Designing a minibinder against a DUF1064 protein

The target was a DUF1064 domain-containing protein, or possibly a single domain of one. Its binding site combined a strand and the neighboring loops with the end of the chain, and the binder set against it was a mostly helical protein of 63 residues.

Target sequence: MIRAMVEYAVKDSETIAKLEKLAEEQAPRRTELKAFLNIEDETWYIIKPVAVRSGVYKKKTRFHRPGEEYLEVETENYVIRAKKETVWIRQLHEFCKEHINKPIAFKKFRPEGKSYKVIIAVELEEETL

Starting binder: MRLSRRDRIAIAILRRALRAIASGGSVYVLSRSEQRLVSRFLQRMESSEGRAALRALRRRRRR

Here is the predicted structure of the unmutated complex.
Amino acid sequence: MIRAMVEYAVKDSETIAKLEKLAEEQAPRRTELKAFLNIEDETWYIIKPVAVRSGVYKKKTRFHRPGEEYLEVETENYVIRAKKETVWIRQLHEFCKEHINKPIAFKKFRPEGKSYKVIIAVELEEETL
Amino acid sequence: MRLSRRDRIAIAILRRALRAIASGGSVYVLSRSEQRLVSRFLQRMESSEGRAALRALRRRRRR
Repeated sequence: MIRAMVEYAVKDSETIAKLEKLAEEQAPRRTELKAFLNIEDETWYIIKPVAVRSGVYKKKTRFHRPGEEYLEVETENYVIRAKKETVWIRQLHEFCKEHINKPIAFKKFRPEGKSYKVIIAVELEEETL
Repeated sequence: MRLSRRDRIAIAILRRALRAIASGGSVYVLSRSEQRLVSRFLQRMESSEGRAALRALRRRRRR
């Protein structure tokens, strides 16, 4: 009787904590409704930025640590994000800030002799095309 | 600057992509051949002369 009650209480407590954690992990997050878009070098992309944002990473991965800042550009279906120290994302973020809801084209590449990558970007307008 | 036949094809591709984006579609996915034509066109337009010509066209249309 007493052993069985303690066993149920421990299982119930552990089970409840597990279910609460699982529910929290499956709760929808606003930015998680959009996939991340990985940008390949030397490739032109056509996007329409709807927002530019900054934030702070909360988890450690092989790419970043908690507390590191990021920048992102949001499109209707995708998010483009990288660490704030990354040159090309800073350039893209700045360009898109001035072109919200306007279609743009951009290309990421490494200038000859540099250790970093940059963006060249242009606004596309239906009227001029 | 004069637009070549390839430039005009690239412009048609970009117009299609812009219409798809405007209608609420996802990012427009270019085929390999479309990517080449668009890349060539955009590289031609990234020069200072190309950017100036494009800006001048945009200003005339906006007026």

All the structures and binding effects described here came from a predictive model, and none from a laboratory test.

At the start, the binder's first helix lay against the target's Ile46, Lys48, Pro103, Leu124, Glu126 and Leu129. The following loop reached target Asn77 and Tyr78, the second helix met Thr43 and Trp44, and the third touched Thr128. A script chose the substitutions, and each design was built on and compared with the baseline, meaning the best design up to that point.

The first design was S39I, in the binder's second helix, where Ser39 only grazed the target's Trp44. With this substitution, the complex was predicted to be less stable. The model could not place the binder with confidence, leaving no contacts to inspect. A branched, greasy side chain may have been a poor fit where a small polar one had sat.

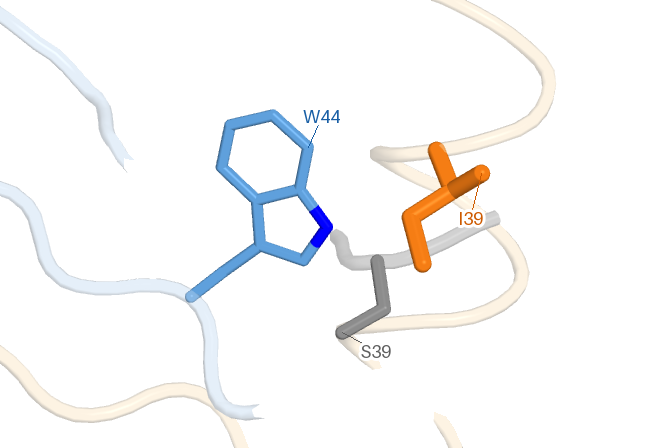
S39I beside target Trp44, with the old side chain in gray, the new one in orange and the target in blue. Each close-up shows one of several predicted models, with close polar atoms joined by dashes; a bond that most other predictions lack is treated as absent in the text.

The next design paired R15Y with Q35E. Binder Arg15, in the first helix, rested on target Leu129 and hydrogen-bonded to its backbone, while Gln35, in the second, lay against target Thr43. With both included, the binder was expected to underperform the baseline. No reliable pose emerged, and either substitution could have been responsible.

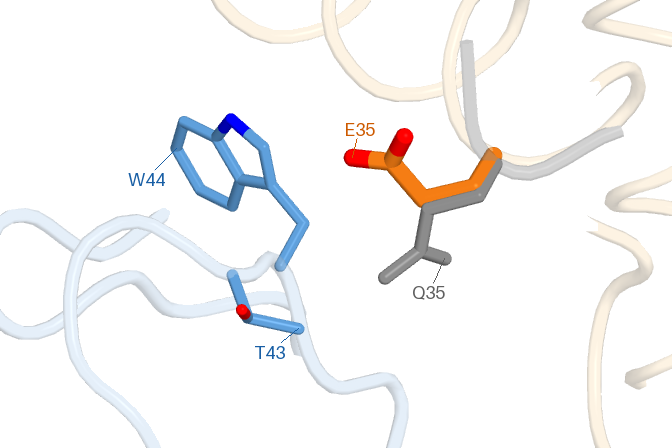
Q35E laid onto the earlier design's pose, near target Thr43 and Trp44.

R15Y then appeared alone, again replacing the arginine that held target Leu129. It seemed to leave predicted affinity lower, and the pose was again uncertain. Arginine's long, positive side chain probably suited the acidic end of the target better than a rigid, neutral ring. This substitution could account for the previous result, so the effect of Q35E remained unknown.

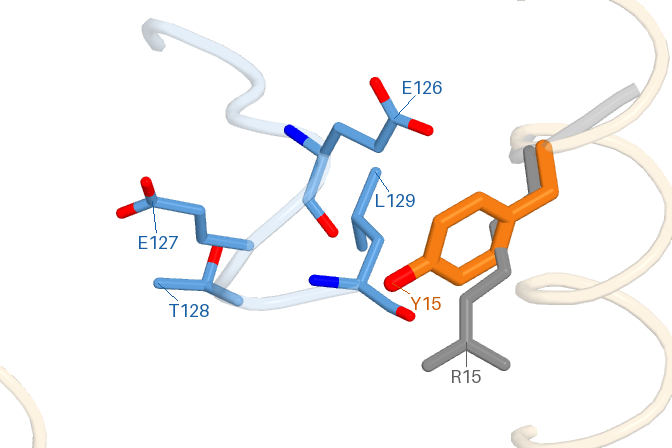
R15Y laid onto the earlier design's pose, near target Glu126, Glu127, Thr128 and Leu129.

R61S changed the binder's tail, where Arg61 had no lasting contact with the target. This form was predicted to perform on a par with the baseline. The serine made no steady contact either, which suggested that the position mattered little. A tie left the baseline in place, here and throughout.

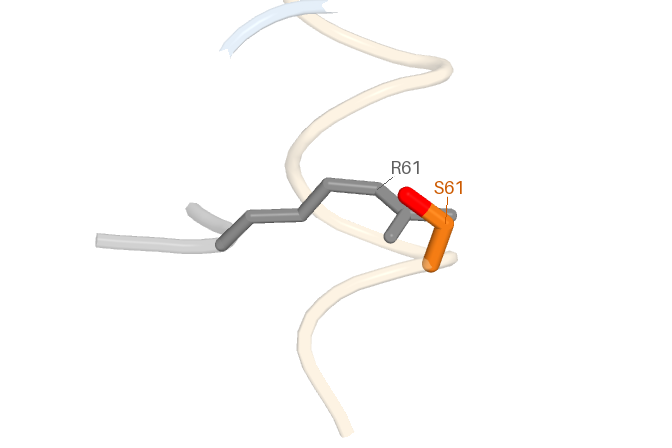
R61S, with the old binder laid onto the new pose and no target residue close enough to draw.

R58K replaced an arginine in the binder's third helix that leaned on target Thr128. Computed affinity came out flat. The lysine touched both Glu127 and Thr128 on the target, and presumably one long, positive side chain served about as well as another.

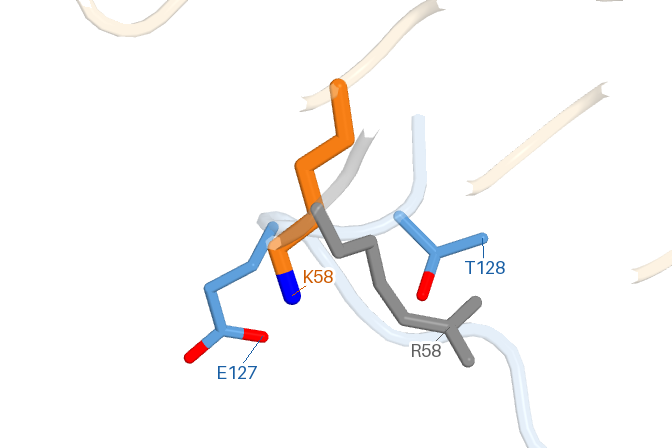
R58K near target Glu127 and Thr128, with the old binder laid onto the new pose.

R62D reversed a charge in the binder's tail, at an arginine with no regular partner on the target. The modelled complex was about as stable as before. The pose shifted, but the aspartate also stayed clear of the interface, which was probably why the reversal was tolerated.

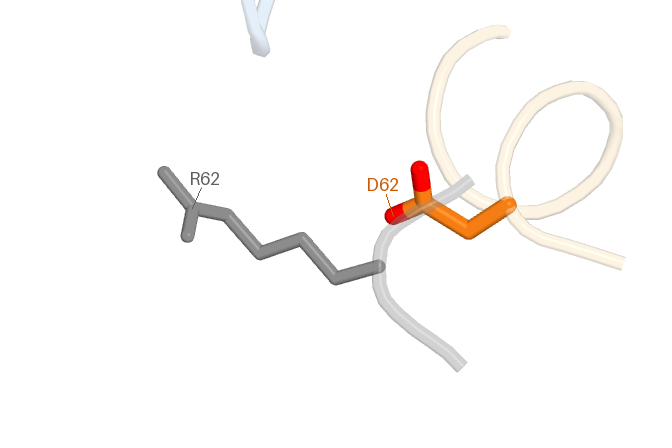
R62D, with the old binder laid onto the new pose and no target residue within drawing range.

Another design combined I21T and Q35Y. Binder Ile21, in the first helix, sat against target Ile46 and Lys48, and Gln35 against Thr43. Carrying both, the binder was predicted to fall short of the baseline, and its placement was unreliable. Threonine may have weakened a hydrophobic contact, or tyrosine may have crowded the site, but the two effects could not be separated.

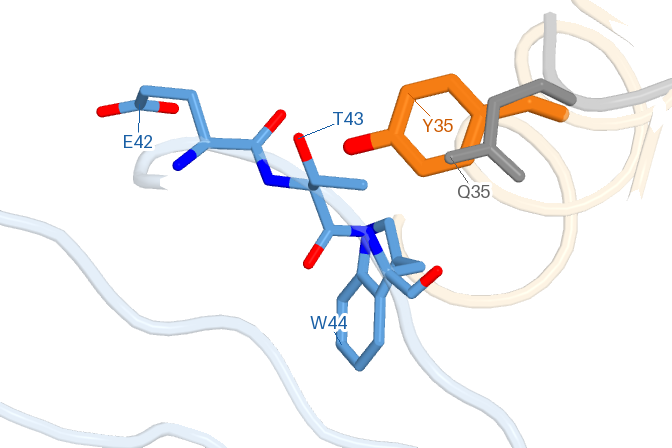
Q35Y laid onto the earlier design's pose, near target Glu42, Thr43 and Trp44.

A17G and L54H came together. Binder Ala17, in the first helix, had no steady target contact, and Leu54, in the third, just brushed target Thr128. The pair appeared to raise predicted affinity, and this design became the baseline. Gly17 lightly touched target Ile46, while His54 had no lasting contact.

The more telling changes lay elsewhere, as the pose shifted. Binder Leu14 reached target Leu124, Val29 settled on Tyr45, and Leu30 formed a backbone-to-backbone hydrogen bond with Trp44. Losing the alanine's methyl group may have let the binder sit closer, but neither substitution was tried alone, so the credit belonged to the pair.

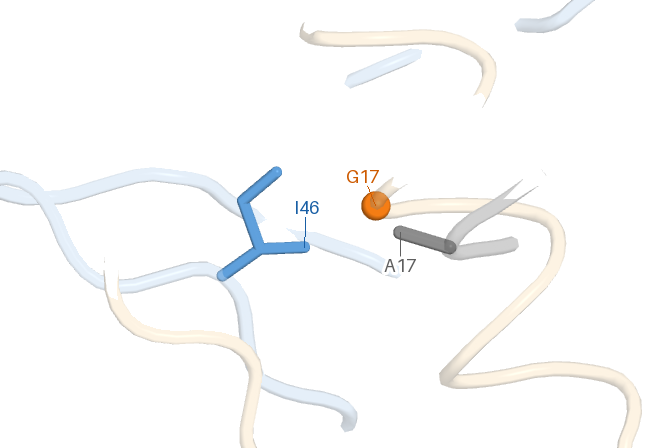
A17G beside target Ile46.

L18E was paired with R62L. Binder Leu18, in the first helix, nestled against target Pro103 and Leu124, while Arg62 was away from the interface. This form was predicted to perform worse than the baseline, and it had no trustworthy pose. A charge on that hydrophobic patch was the likelier cause, since position 62 had already tolerated aspartate, though neither change was isolated.

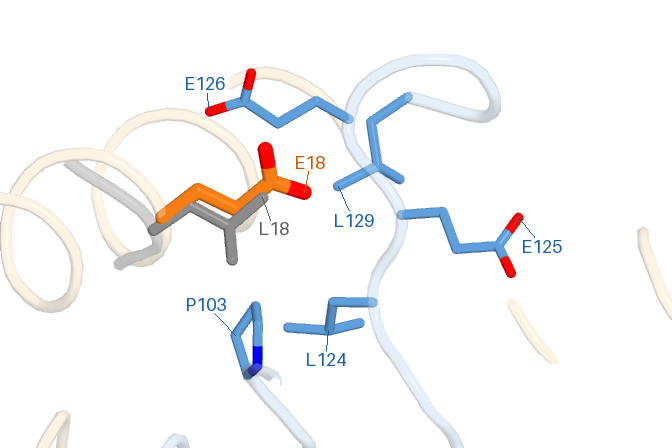
L18E laid onto the earlier design's pose, near target Pro103, Leu124, Glu126 and Leu129.

S39W and L42M both altered the binder's second helix. In the baseline, Ser39 hydrogen-bonded to target Trp44, and Leu42 lay against Trp44 and Val122. Computed affinity went sharply down, and the model found no convincing pose. Tryptophan would have removed the serine's hydrogen bond and added considerable bulk, echoing S39I, although the methionine may also have contributed.

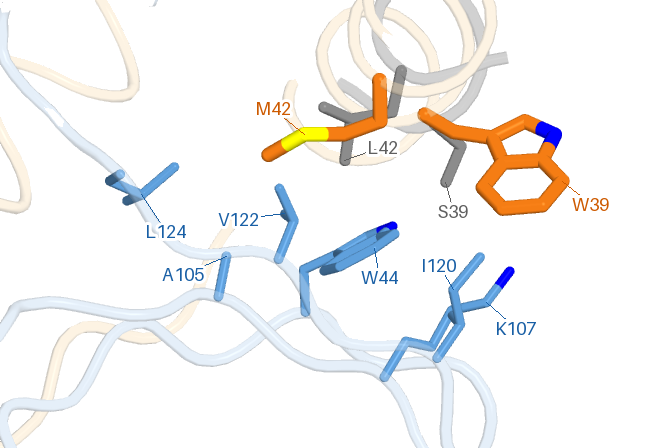
S39W and L42M, with nearby target residues including Trp44, Lys107 and Val122.

The next design carried L30Y and R63A. Binder Leu30, in the loop between the first two helices, made its backbone bond to target Trp44 and rested its side chain on Trp44 and Ile46. Arg63, at the binder's tip, had no steady contact. With these substitutions, the complex was predicted to be far less stable, and the pose could not be trusted. Given where the two sat, an oversized ring at position 30 was the more plausible explanation.

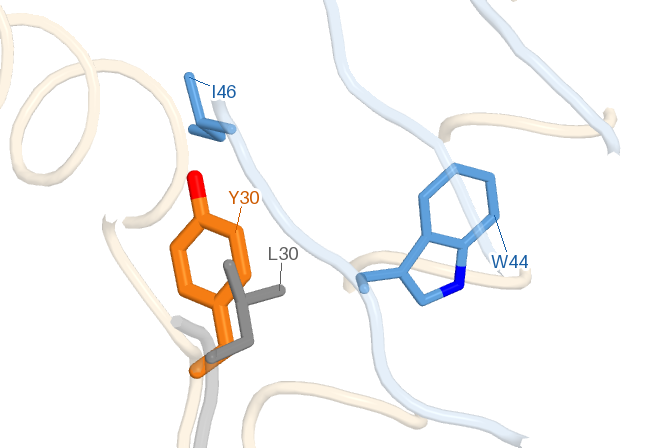
L30Y beside target Trp44 and Ile46.

L42R, on its own, replaced the binder leucine that touched target Trp44 and Val122. With the arginine included, the binder was expected to trail the baseline. There was no dependable pose, but this hydrophobic surface likely offered little to compensate for burying a charge.

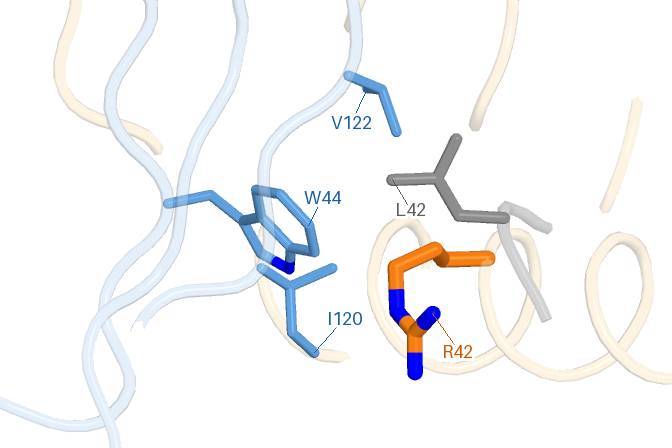
L42R near target Trp44, Ile120 and Val122.

R63E reversed the charge of the binder's last residue, an arginine with no stable hold on the target. It seemed to leave predicted affinity where it was. The pose moved, but the glutamate found no partner either. That indifference supported the suspicion that L30Y had caused the earlier drop.

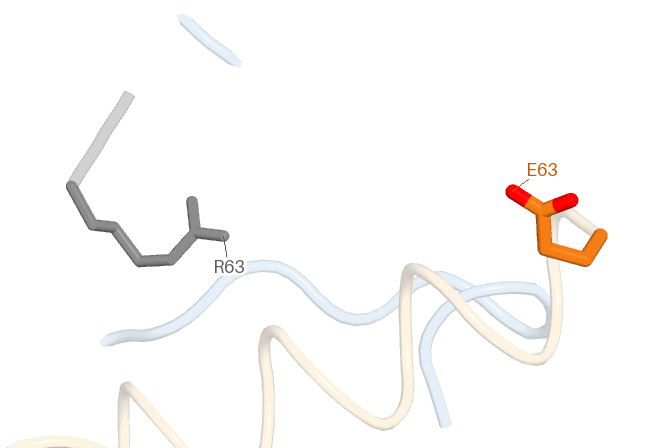
R63E, with the old binder laid onto the new pose and no target residue near enough to show.

V38M lengthened a side chain in the binder's second helix, where Val38 had no consistent target contact. This form was predicted to do worse than the baseline, and its pose was uncertain. The contacts did not explain the result, though methionine might have crowded target Trp44 or disturbed the binder's own core.

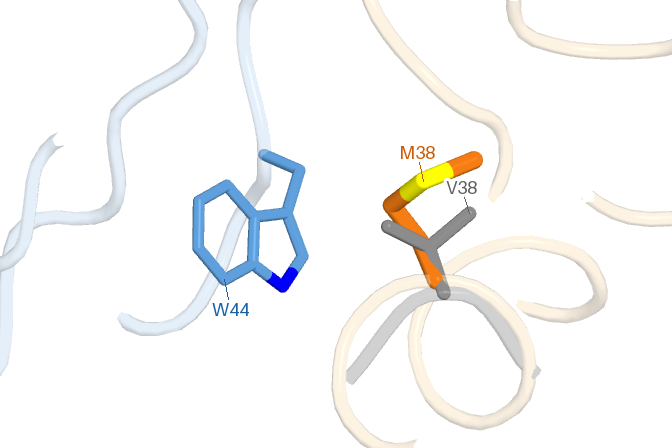
V38M near target Trp44.

Q35T shortened a side chain in the same helix. By this point, binder Gln35 touched target Thr43 and Trp44 and hydrogen-bonded to the backbone of Trp44. Computed affinity went sharply up, and the design became the baseline, keeping A17G and L54H.

Thr35 retained the hydrogen bond and the packing on Trp44 but no longer touched Thr43. As the pose shifted, binder Ser26 gained contact with target Tyr78 and Ser39 hydrogen-bonded to Lys107, while Leu42 left Val122. Threonine probably made the same bond with a shorter, less flexible side chain, letting the neighbors seat better. The longer glutamate and tyrosine had been tried here only in pairs, so they could not confirm this.

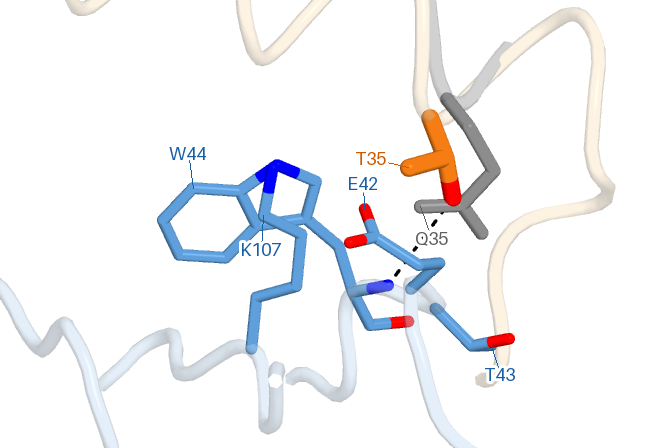
Q35T with target Glu42, Thr43, Trp44 and Lys107.

V29P put a proline in the binder's loop, where Val29 lay against target Tyr45. With it, the modelled complex was less stable. Pro29 still touched Tyr45, but binder Ser26 traded its packing on target Tyr78 for Thr75. Proline's constrained backbone may have bent a loop that needed to lie along the target's strand.

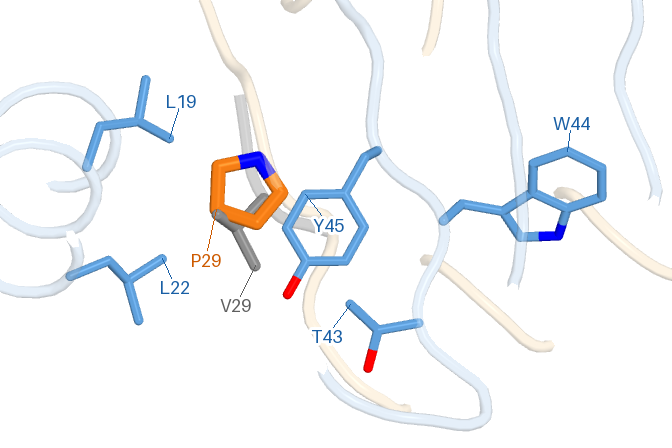
V29P near target Thr43, Trp44 and Tyr45, with the old binder laid onto the new pose.

S39D replaced the binder serine that now hydrogen-bonded to target Trp44 and Lys107. With the aspartate, the binder was predicted to track the baseline closely, so it was not adopted. Asp39 kept the bond to Trp44 and formed a salt bridge with Lys107, but it also sat near the target's negative Glu42. Attraction and repulsion may have roughly cancelled. Unlike isoleucine and tryptophan, aspartate kept the position small and polar.

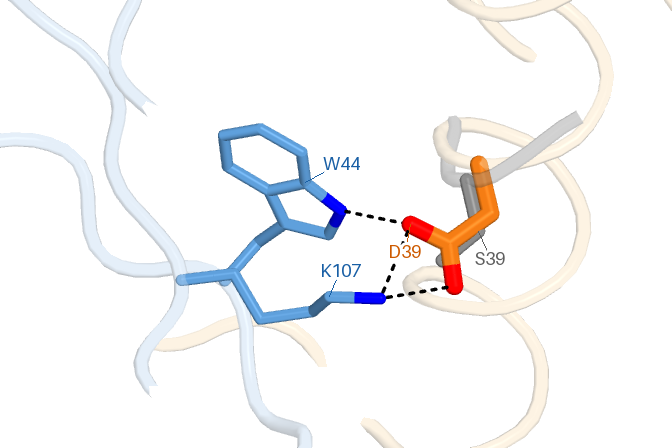
S39D beside target Trp44 and Lys107, with the old binder laid onto the new pose.

V27F and L30V both changed the binder's loop. Val27 fitted against target Leu37, Ile47 and Tyr78, while Leu30 covered Trp44 and Ile46 and bonded to the backbone of Trp44. Together the substitutions appeared to leave predicted affinity far lower.

Phe27 no longer touched Ile47, and Val30 kept the backbone bond but lost Ile46. Binder Thr35 also lost its hydrogen bond to Trp44. New contacts from binder Ser26 to target Asn77 and from Leu42 to Val122 evidently did not compensate. One side chain may have been too large and the other too short, but their shares of the loss were unknown.

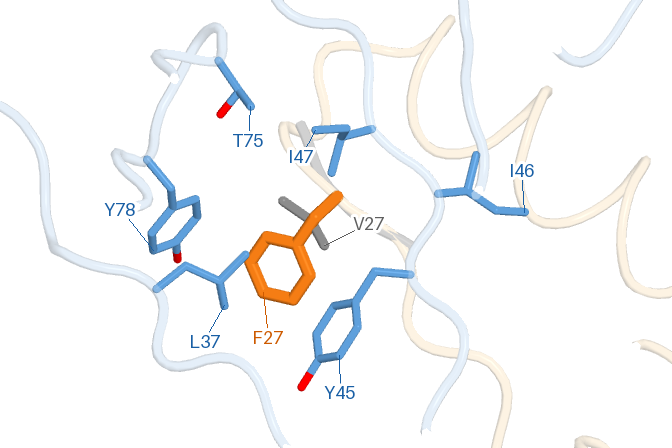
V27F among target Leu37, Ile46, Ile47 and Tyr78.

L14V and L42I swapped binder leucines for residues that branch nearer the backbone. Leu14, in the first helix, touched target Leu129, and Leu42, in the second, touched Trp44. This form was predicted to perform worse than the baseline. Val14 met Leu124 instead, and Ile42 touched both Trp44 and Val122. Elsewhere, binder Leu18 lost target Leu129 and Ser26 lost Tyr78. A looser grip on the target's end may explain the decline, though neither substitution was tested separately.

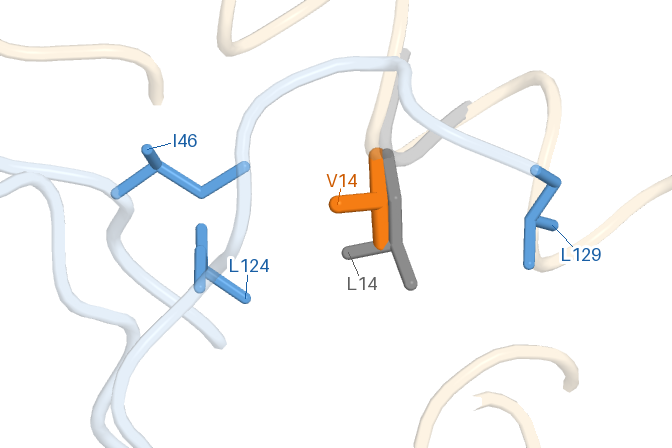
L14V near target Ile46, Leu124 and Leu129.

The best design overall therefore carried A17G, L54H and Q35T. It was predicted to bind far better than the starting binder, and its interface was modelled with confidence.

Final binder: MRLSRRDRIAIAILRRGLRAIASGGSVYVLSRSETRLVSRFLQRMESSEGRAAHRALRRRRRR

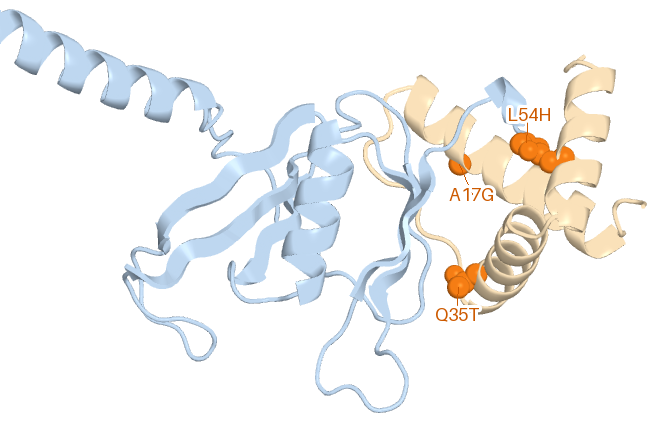
The whole final complex, with the target in pale blue, the binder in pale orange and the side chains that differ from the start as orange spheres.

Above all, the predictions favored a close fit around the target's Trp44 and the strand after it. Binder Tyr28 and Leu30 made backbone hydrogen bonds to target Ile46 and Trp44, with Val27 and Val29 supplying compact hydrophobic packing and Ser26 bonding to target Thr75 and Asn77. In the second helix, the preferred residues were threonine at 35, a small polar side chain at 39, and valine and leucine at 38 and 42, all facing Trp44.

In the first helix, the predictions favored keeping Leu14, Leu18 and Ile21 on the target's hydrophobic surface and Arg15 at its acidic end, with Gly17 supported only in combination with His54. They argued against proline at 29, methionine at 38, hydrophobic bulk at 39, a positive charge at 42 and tyrosine at 15. With less certainty, because the substitutions came in pairs, they also disfavored a charge at 18 and resizing 27 or 30. Changes to the binder's tail alone made little predicted difference.